# Shaping a nanobody against a hemoglobin-like flavoprotein

An arginine on one of the target's helices lay at the center of this binding site, offering a charged tip for hydrogen bonds and a long stem for packing. The target was a hemoglobin-like flavoprotein from Roseobacteraceae, possibly a single domain of it, and the binder was a nanobody.

Target sequence: MPPEQITIVQKSFQKVFLQKAEIANAFYEHLFASMPSARGMFQNDMQQQKEMFATMLVMTVRLLNRQDELAEVAKRLVLVHGRFGVTKDQFLLAGDAVVRALRDVLAEEFTPEVDAAWQQATQELVSRVAVMLPD

Starting nanobody: QVQLQESGGGLVQAGGSLRLSCAASGSSIINYNVGWYRQAPGKQRELVAVIHLSAIKYADSVKGRFTISRDNAKNTVYLQMDSLRPEDTAVYYCNAVTLVDEHYDYWGQGTQVTVSS

Modelled complex:
């Protein structure tokens, strides 16, 4: 991923860092809209789930320019999601839900340039995870 | 980092019940992906049940008979095993995975479950 695109992602995320709970809310709304069957995987209050998502998002954005640490995060994501039987295609839908959530919260700040950078960053991480998940 | 201690294994007759405990120390278990695995002699270790925050999943072979749960106050994950069968005989392992720590994969020592005919 070009360093310029990493900078665009990190700077745009910095603008909405205090709104990471809103990003998590939007993510799960988009995820469940695109994959209604995913609702059945969750049994209780979603607050802790959303907090974990927000933590992971912050960490992965911070690590975009540290490929060895990002690779370790990808392995952890494979392990956690693989245990729940998450498939390659399901994880790709989750990646799309991330970008949609950022679009919602960034609003007019989500310029074509910011959109392209988030699409590239999400595609690189999600693809790294998805190829290690089952079909 | 977290340390895991399994307990609750033993000898039980077919149709009986056992409750396994995975007591965590050093860190709060709530943020961990916690799985129960089992390994029978000569077989590969297999995932039995997993719990992470609000999500739970079971292997098909135990669905409806086993229940995984978490008690945050006791920092413990449980596996309630009902309607036990001889093929459930195995060493049962607790595993905890974190997404946020440098060391992310922790195993207990295992506890033997033996189901007699």

The structures and binding outcomes described here all came from computer models, and none was measured. Residues are numbered sequentially along each chain, without an antibody numbering scheme.

That arginine, the target's Arg83, began hydrogen-bonded to the binder's Asn33, Tyr37 and Asn95. The binder's CDR2 loop lay against the target's Phe84 and the stretch from Phe42 to Met52, while CDR3 reached the target's Met56, Arg76 and their neighbors. Each variant was made from the baseline, meaning the best design so far, and compared with it.

## 1. His52Phe

Consider His52Phe in CDR2, which improved predicted binding. The histidine had packed only against the target's Phe84, whereas phenylalanine also reached the target's Met52 and Val80. A nonpolar ring probably suited this hydrophobic patch better than a polar one, enough to outweigh a lost contact between the binder's Ser54 and the target's Asn44. This variant became the baseline.

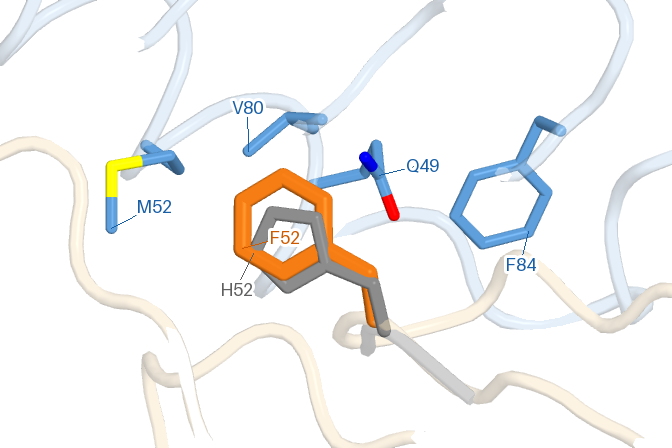
His52Phe with the target's Gln49, Met52, Val80 and Phe84, showing the old side chain in gray, the new one in orange and target residues in blue. Each close-up shows one of several predicted models, with close polar atoms joined by dashes; the text counts only contacts that most of the models share.

## 2. His103Leu

Introduced into the baseline, His103Leu in CDR3 produced a loss in predicted binding. The histidine had no steady contact with the target, and leucine only grazed the target's Arg76. Next door, the binder's Tyr104 stopped packing on that arginine, so the cost may have been indirect. His103 stayed.

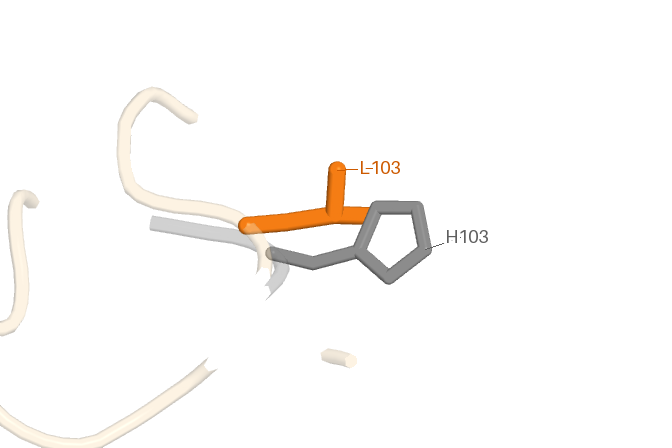
His103Leu, with no target residue close enough to be drawn.

## 3. Asp101Lys

Asp101Lys in the binder's CDR3 was expected to raise affinity. The aspartate had formed a backbone hydrogen bond to the target's Arg76, which lysine merely brushed. The binder's Glu102 also lost its backbone bond to that arginine, and its Asn33 stopped packing on the target's Arg83. These losses did not explain the gain, nor did placing a positive charge near an arginine. Lys101 was carried forward.

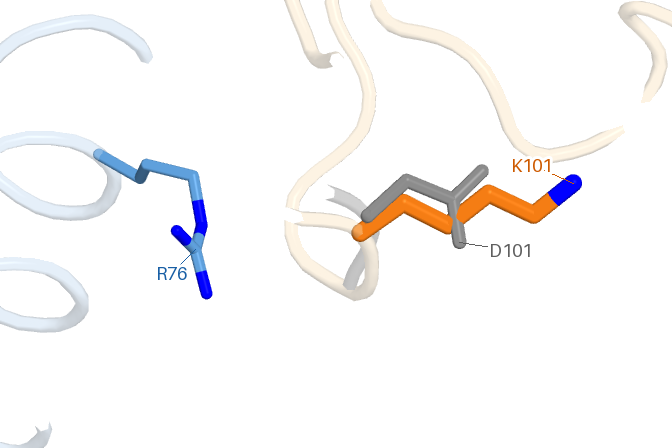
Asp101Lys beside the target's Arg76.

## 4. Ile30Ser and Val100Leu

Consider Ile30Ser in CDR1 with Val100Leu in CDR3, a pair that strengthened modelled binding. Ile30 had only skimmed the target's Gln48, and serine made no steady contact. At binder position 100, valine had rested on the target's Met59, while leucine settled on the target's Met52.

The longer side chain may have fitted the methionine-rich surface better, but neither change was tested alone, so the credit could not be assigned. Both joined the baseline.

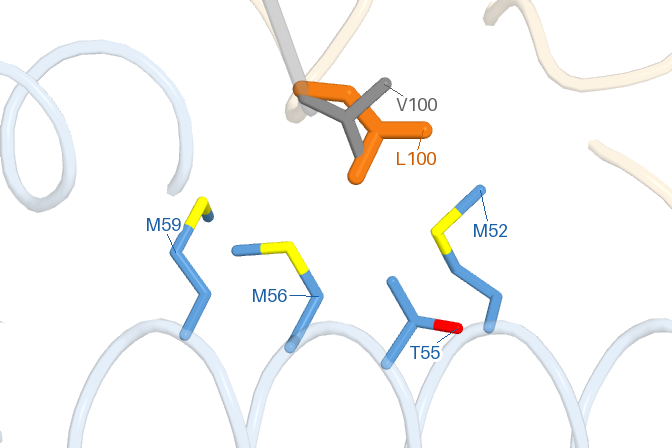
Val100Leu with the target's Met52, Thr55, Met56 and Met59.

## 5. Ile29Val and His103Leu

Added to the baseline, Ile29Val in CDR1 and His103Leu in CDR3 weakened predicted binding. Neither position touched the target steadily, before or after. Elsewhere, the binder's Tyr37 lost its packing on the target's Arg83, and its Tyr104 came away from the target's Leu79. As in variant 2, leucine at 103 coincided with a disturbed Tyr104, although the valine's share was unknown. Neither change was kept.

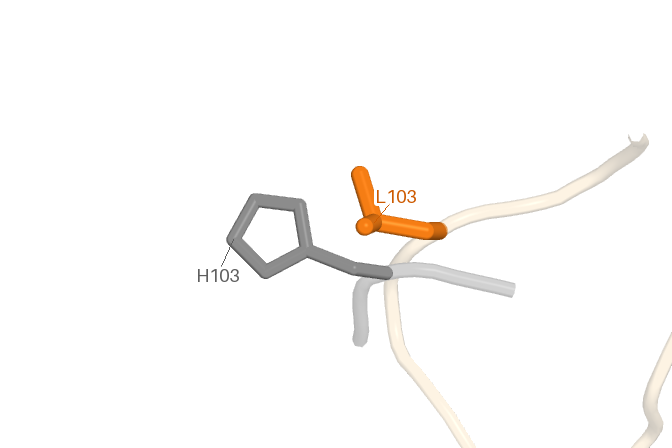
His103Leu in the variant that also carried Ile29Val, with no target residue near enough to draw.

## 6. Lys57Tyr and His103Leu

Lys57Tyr in the binder's CDR2, together with His103Leu, was expected to lower affinity sharply. Lys57 had packed against the target's Phe84, while His103 had no steady partner. The variant could not be placed on the target with confidence, so there were no reliable new contacts to interpret. The baseline stood.

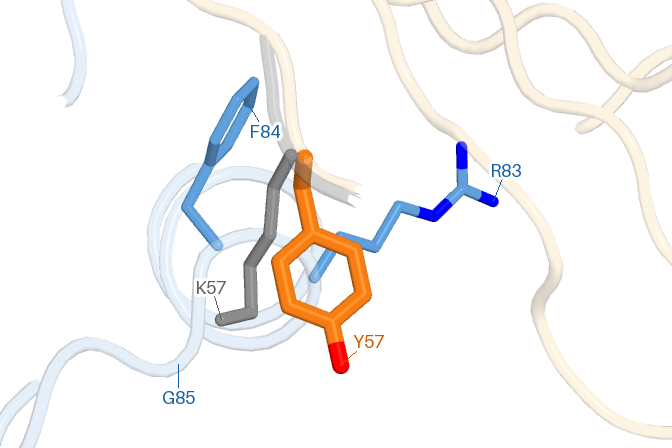
Lys57Tyr, laid onto the earlier design's pose, with the target's Arg83, Phe84 and Gly85.

## 7. Ser54Arg and Leu100Thr

Consider Ser54Arg in CDR2 with Leu100Thr in CDR3, which made predicted binding much worse. Ser54 had paired its backbone with that of the target's Gln43 and hydrogen-bonded to the target's Gln49. Arginine gave these up for packing and a salt bridge with the target's Asp45. Threonine at 100 touched the target's Thr55 in place of Met52.

The binder's Asn31 also left the target's Met52, and its Tyr37 and Val97 stopped packing on the target's Arg83. The new salt bridge apparently could not repay so many losses, whichever change caused them. The pair was discarded.

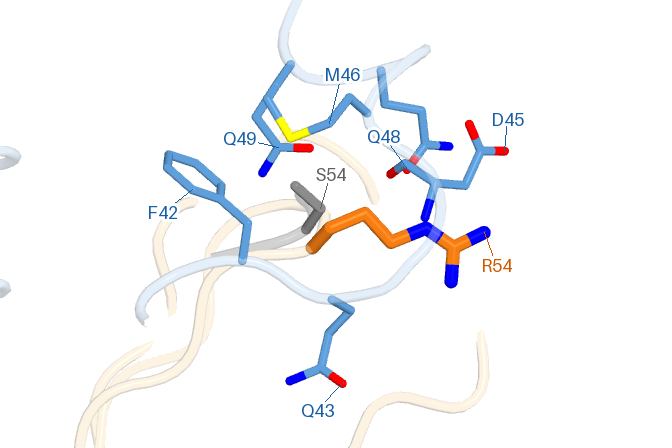
Ser54Arg with the target's Phe42, Gln43, Asp45, Met46, Gln48 and Gln49.

## 8. Lys57Tyr

Introduced alone, Lys57Tyr produced a large loss in computed binding. Tyrosine packed on the target's Phe84 just as lysine had, so the contacts did not explain the drop. Lysine's flexibility or charge may have mattered. This change was evidently enough to do harm without the His103Leu of variant 6, and Lys57 remained.

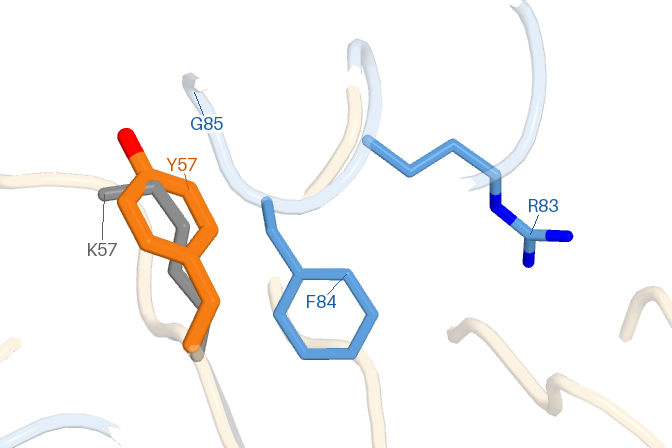
Lys57Tyr beside the target's Arg83, Phe84 and Gly85.

## 9. Lys57Trp

Lys57Trp in the binder was expected to reduce affinity greatly. Where lysine had lain against the target's Phe84, tryptophan left the model without a trustworthy arrangement of the complex. Taken with the tyrosine result, this suggested that a bulky, rigid ring was a poor substitute for a slender, charged chain here. The change was dropped.

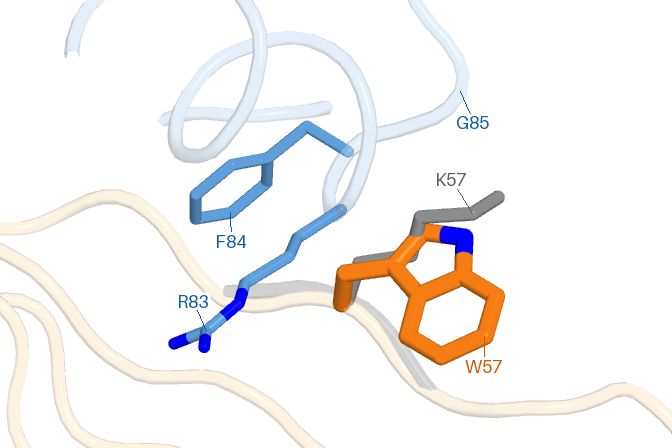
Lys57Trp, overlaid on the earlier design's pose, with the target's Arg83, Phe84 and Gly85.

## 10. Asn31Lys and Lys57Tyr

Consider Asn31Lys in CDR1 with Lys57Tyr, which markedly worsened predicted binding. Both positions kept their partners on the target, Met52 for position 31 and Phe84 for position 57. Since the tyrosine alone had been very costly, little could be inferred about Lys31 except that it offered no rescue. Neither change was adopted.

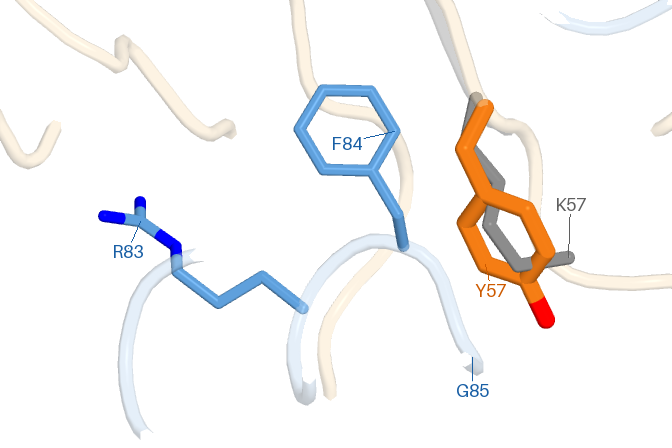
Lys57Tyr in the variant that also carried Asn31Lys, with the target's Arg83, Phe84 and Gly85.

## 11. Leu100Gly

Placed in the baseline, Leu100Gly produced a steep fall in modelled binding. Leucine's packing on the target's Met52 gave way to a backbone hydrogen bond with the target's Arg76, and the binder's neighboring Leu99 lost touch with the target's Leu77. Removing the side chain probably uncovered hydrophobic surface and loosened CDR3, for which the new bond was poor compensation. Leu100 stayed.

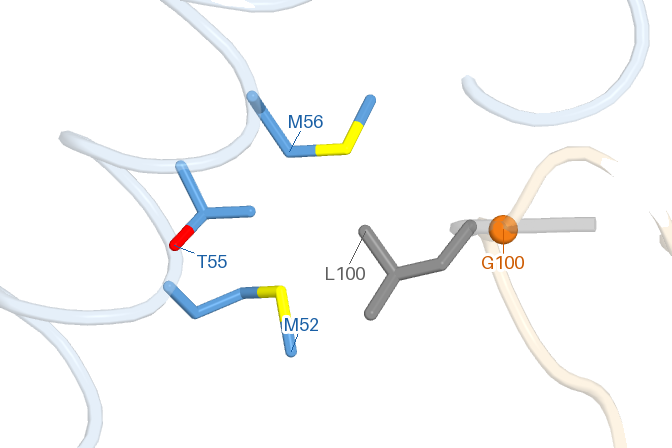
Leu100Gly with the target's Met52, Thr55 and Met56.

## 12. Ser54Gln and Leu99Trp

Ser54Gln in the binder's CDR2, combined with Leu99Trp in CDR3, was expected to lower affinity substantially. Glutamine kept the backbone bonds to the target's Gln43 and Gln49 and reached its Asp45, but lost serine's side-chain bond to Gln49. Leu99 had nestled among the target's Met52, Met56, Arg76, Leu77 and Val80. Tryptophan left Leu77 and Val80 for the target's Thr55 and Met59.

The binder's Leu100 also came off the target's Met52, and its Asn33 replaced Tyr37 in packing on the target's Arg83. The large ring may have been too big for leucine's niche, though the two changes could not be separated. Both were set aside.

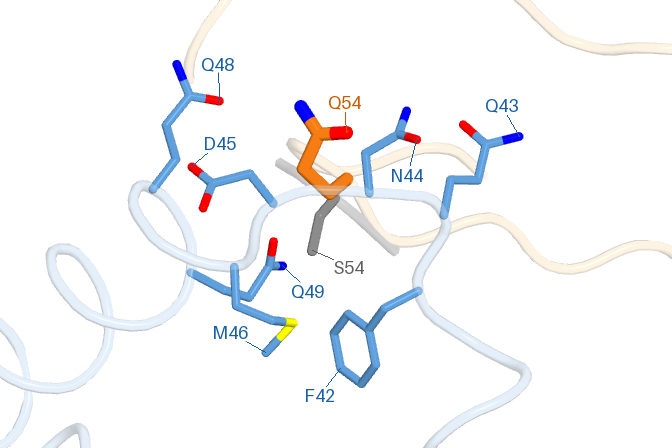
Ser54Gln with the target's Phe42, Gln43, Asn44, Asp45, Met46, Gln48 and Gln49.

## 13. Leu99Phe

Consider Leu99Phe, which greatly weakened predicted binding. Phenylalanine retained most of leucine's contacts, including the backbone bond to the target's Arg76, but lost the target's Met52. The binder's Tyr104 stopped packing on Arg76, and its Asn33 again displaced Tyr37 as a packing partner of the target's Arg83. Hydrophobicity alone seemed insufficient, with branched leucine fitting better than either flat ring tried. Leu99 was retained.

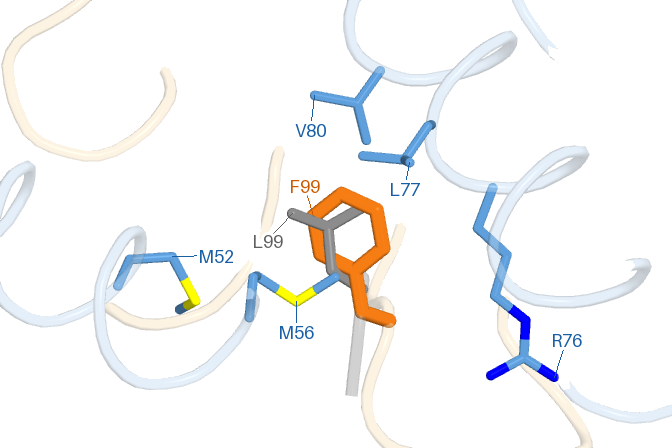
Leu99Phe among the target's Met52, Met56, Arg76, Leu77 and Val80.

## 14. Asn95Glu

Introduced into the baseline, Asn95Glu at the base of CDR3 produced a loss in predicted binding. Asparagine had hydrogen-bonded to the target's Arg83, but glutamate made only glancing contact despite its complementary charge. The binder's Tyr104 also lost its packing on the target's Arg76 and Leu79. The longer side chain probably lacked the geometry to engage Arg83, and the change was not kept.

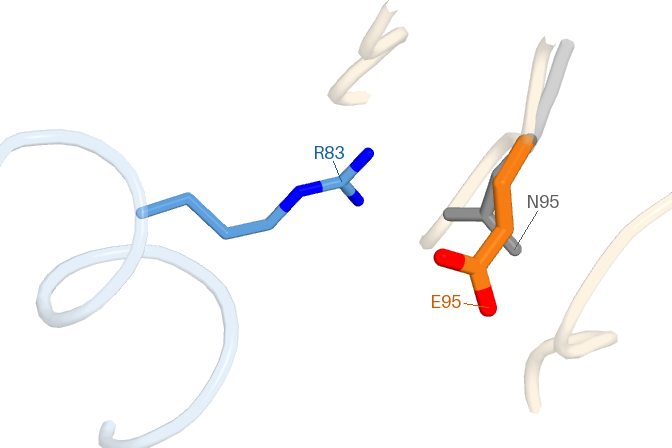
Asn95Glu beside the target's Arg83.

## 15. Lys57Tyr and Thr98Asp

Lys57Tyr with Thr98Asp in the binder's CDR3 was expected to cut affinity heavily. Tyrosine now touched the target's Arg83 as well as Phe84, while aspartate, like threonine, only grazed the target's Arg76. The binder's Leu100 gained contact with the target's Thr55, but its Val97 and Leu99 lost the target's Arg83 and Val80, respectively. The tyrosine could have accounted for the drop, leaving the aspartate's effect unresolved. The baseline was unchanged.

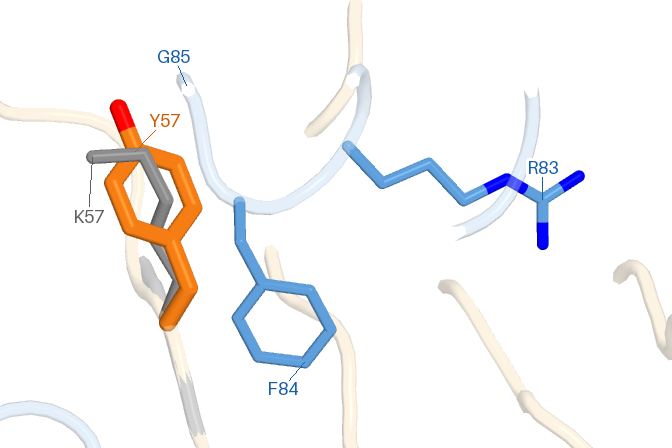
Lys57Tyr in the variant that also carried Thr98Asp, with the target's Arg83, Phe84 and Gly85.

## 16. Leu53Ser

Consider Leu53Ser in CDR2, which left predicted binding far weaker. Leucine had packed against the target's Gln48, Gln49 and Met52, and with serine no dependable binding pose emerged. A small polar side chain presumably could not cover that surface, although the uncertain structure left this unconfirmed. Leu53 stayed.

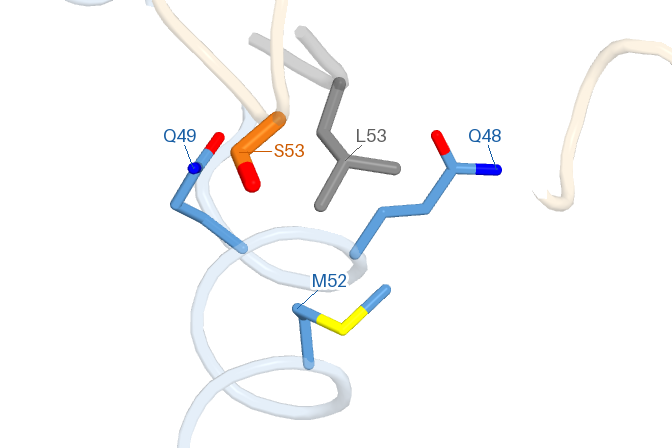
Leu53Ser, superimposed on the earlier design's pose, with the target's Gln48, Gln49 and Met52.

## What the predictions favored

The best design was variant 4, carrying Ile30Ser, His52Phe, Val100Leu and Asp101Lys. It was predicted to bind far better than the starting nanobody, and its interface was modelled with confidence.

Final nanobody: QVQLQESGGGLVQAGGSLRLSCAASGSSISNYNVGWYRQAPGKQRELVAVIFLSAIKYADSVKGRFTISRDNAKNTVYLQMDSLRPEDTAVYYCNAVTLLKEHYDYWGQGTQVTVSS

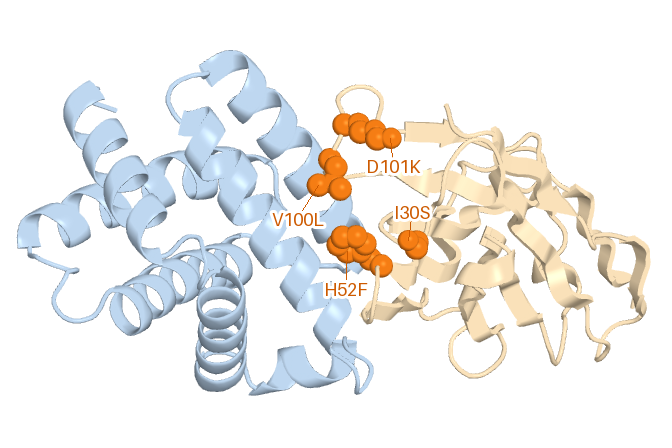
The final complex, with the target in pale blue, the binder in pale orange and side chains that differ from the start as orange spheres.

The predictions favored well-fitted hydrophobic side chains over the target's Met52, Met56, Leu77, Val80 and Phe84. On the binder, that meant phenylalanine at 52 and leucines at 53, 99 and 100. Around this core they favored polar groups in the right position: the binder's Asn33, Tyr37 and Asn95 bonding to the target's Arg83, and its Ser54 bonding to the target's Gln43 and Gln49. Lysine was preferred at binder positions 57 and 101, for reasons the contacts did not reveal.

The binder changes to avoid, on these predictions, were aromatic rings at 57 or 99, serine at 53, glycine at 100, glutamate at 95 and leucine at 103. Longer side chains at 54 also fared badly, though they were only tried alongside other changes. Across the site, keeping the existing packing and hydrogen bonds in register appeared to matter more than adding bulk or an opposite charge.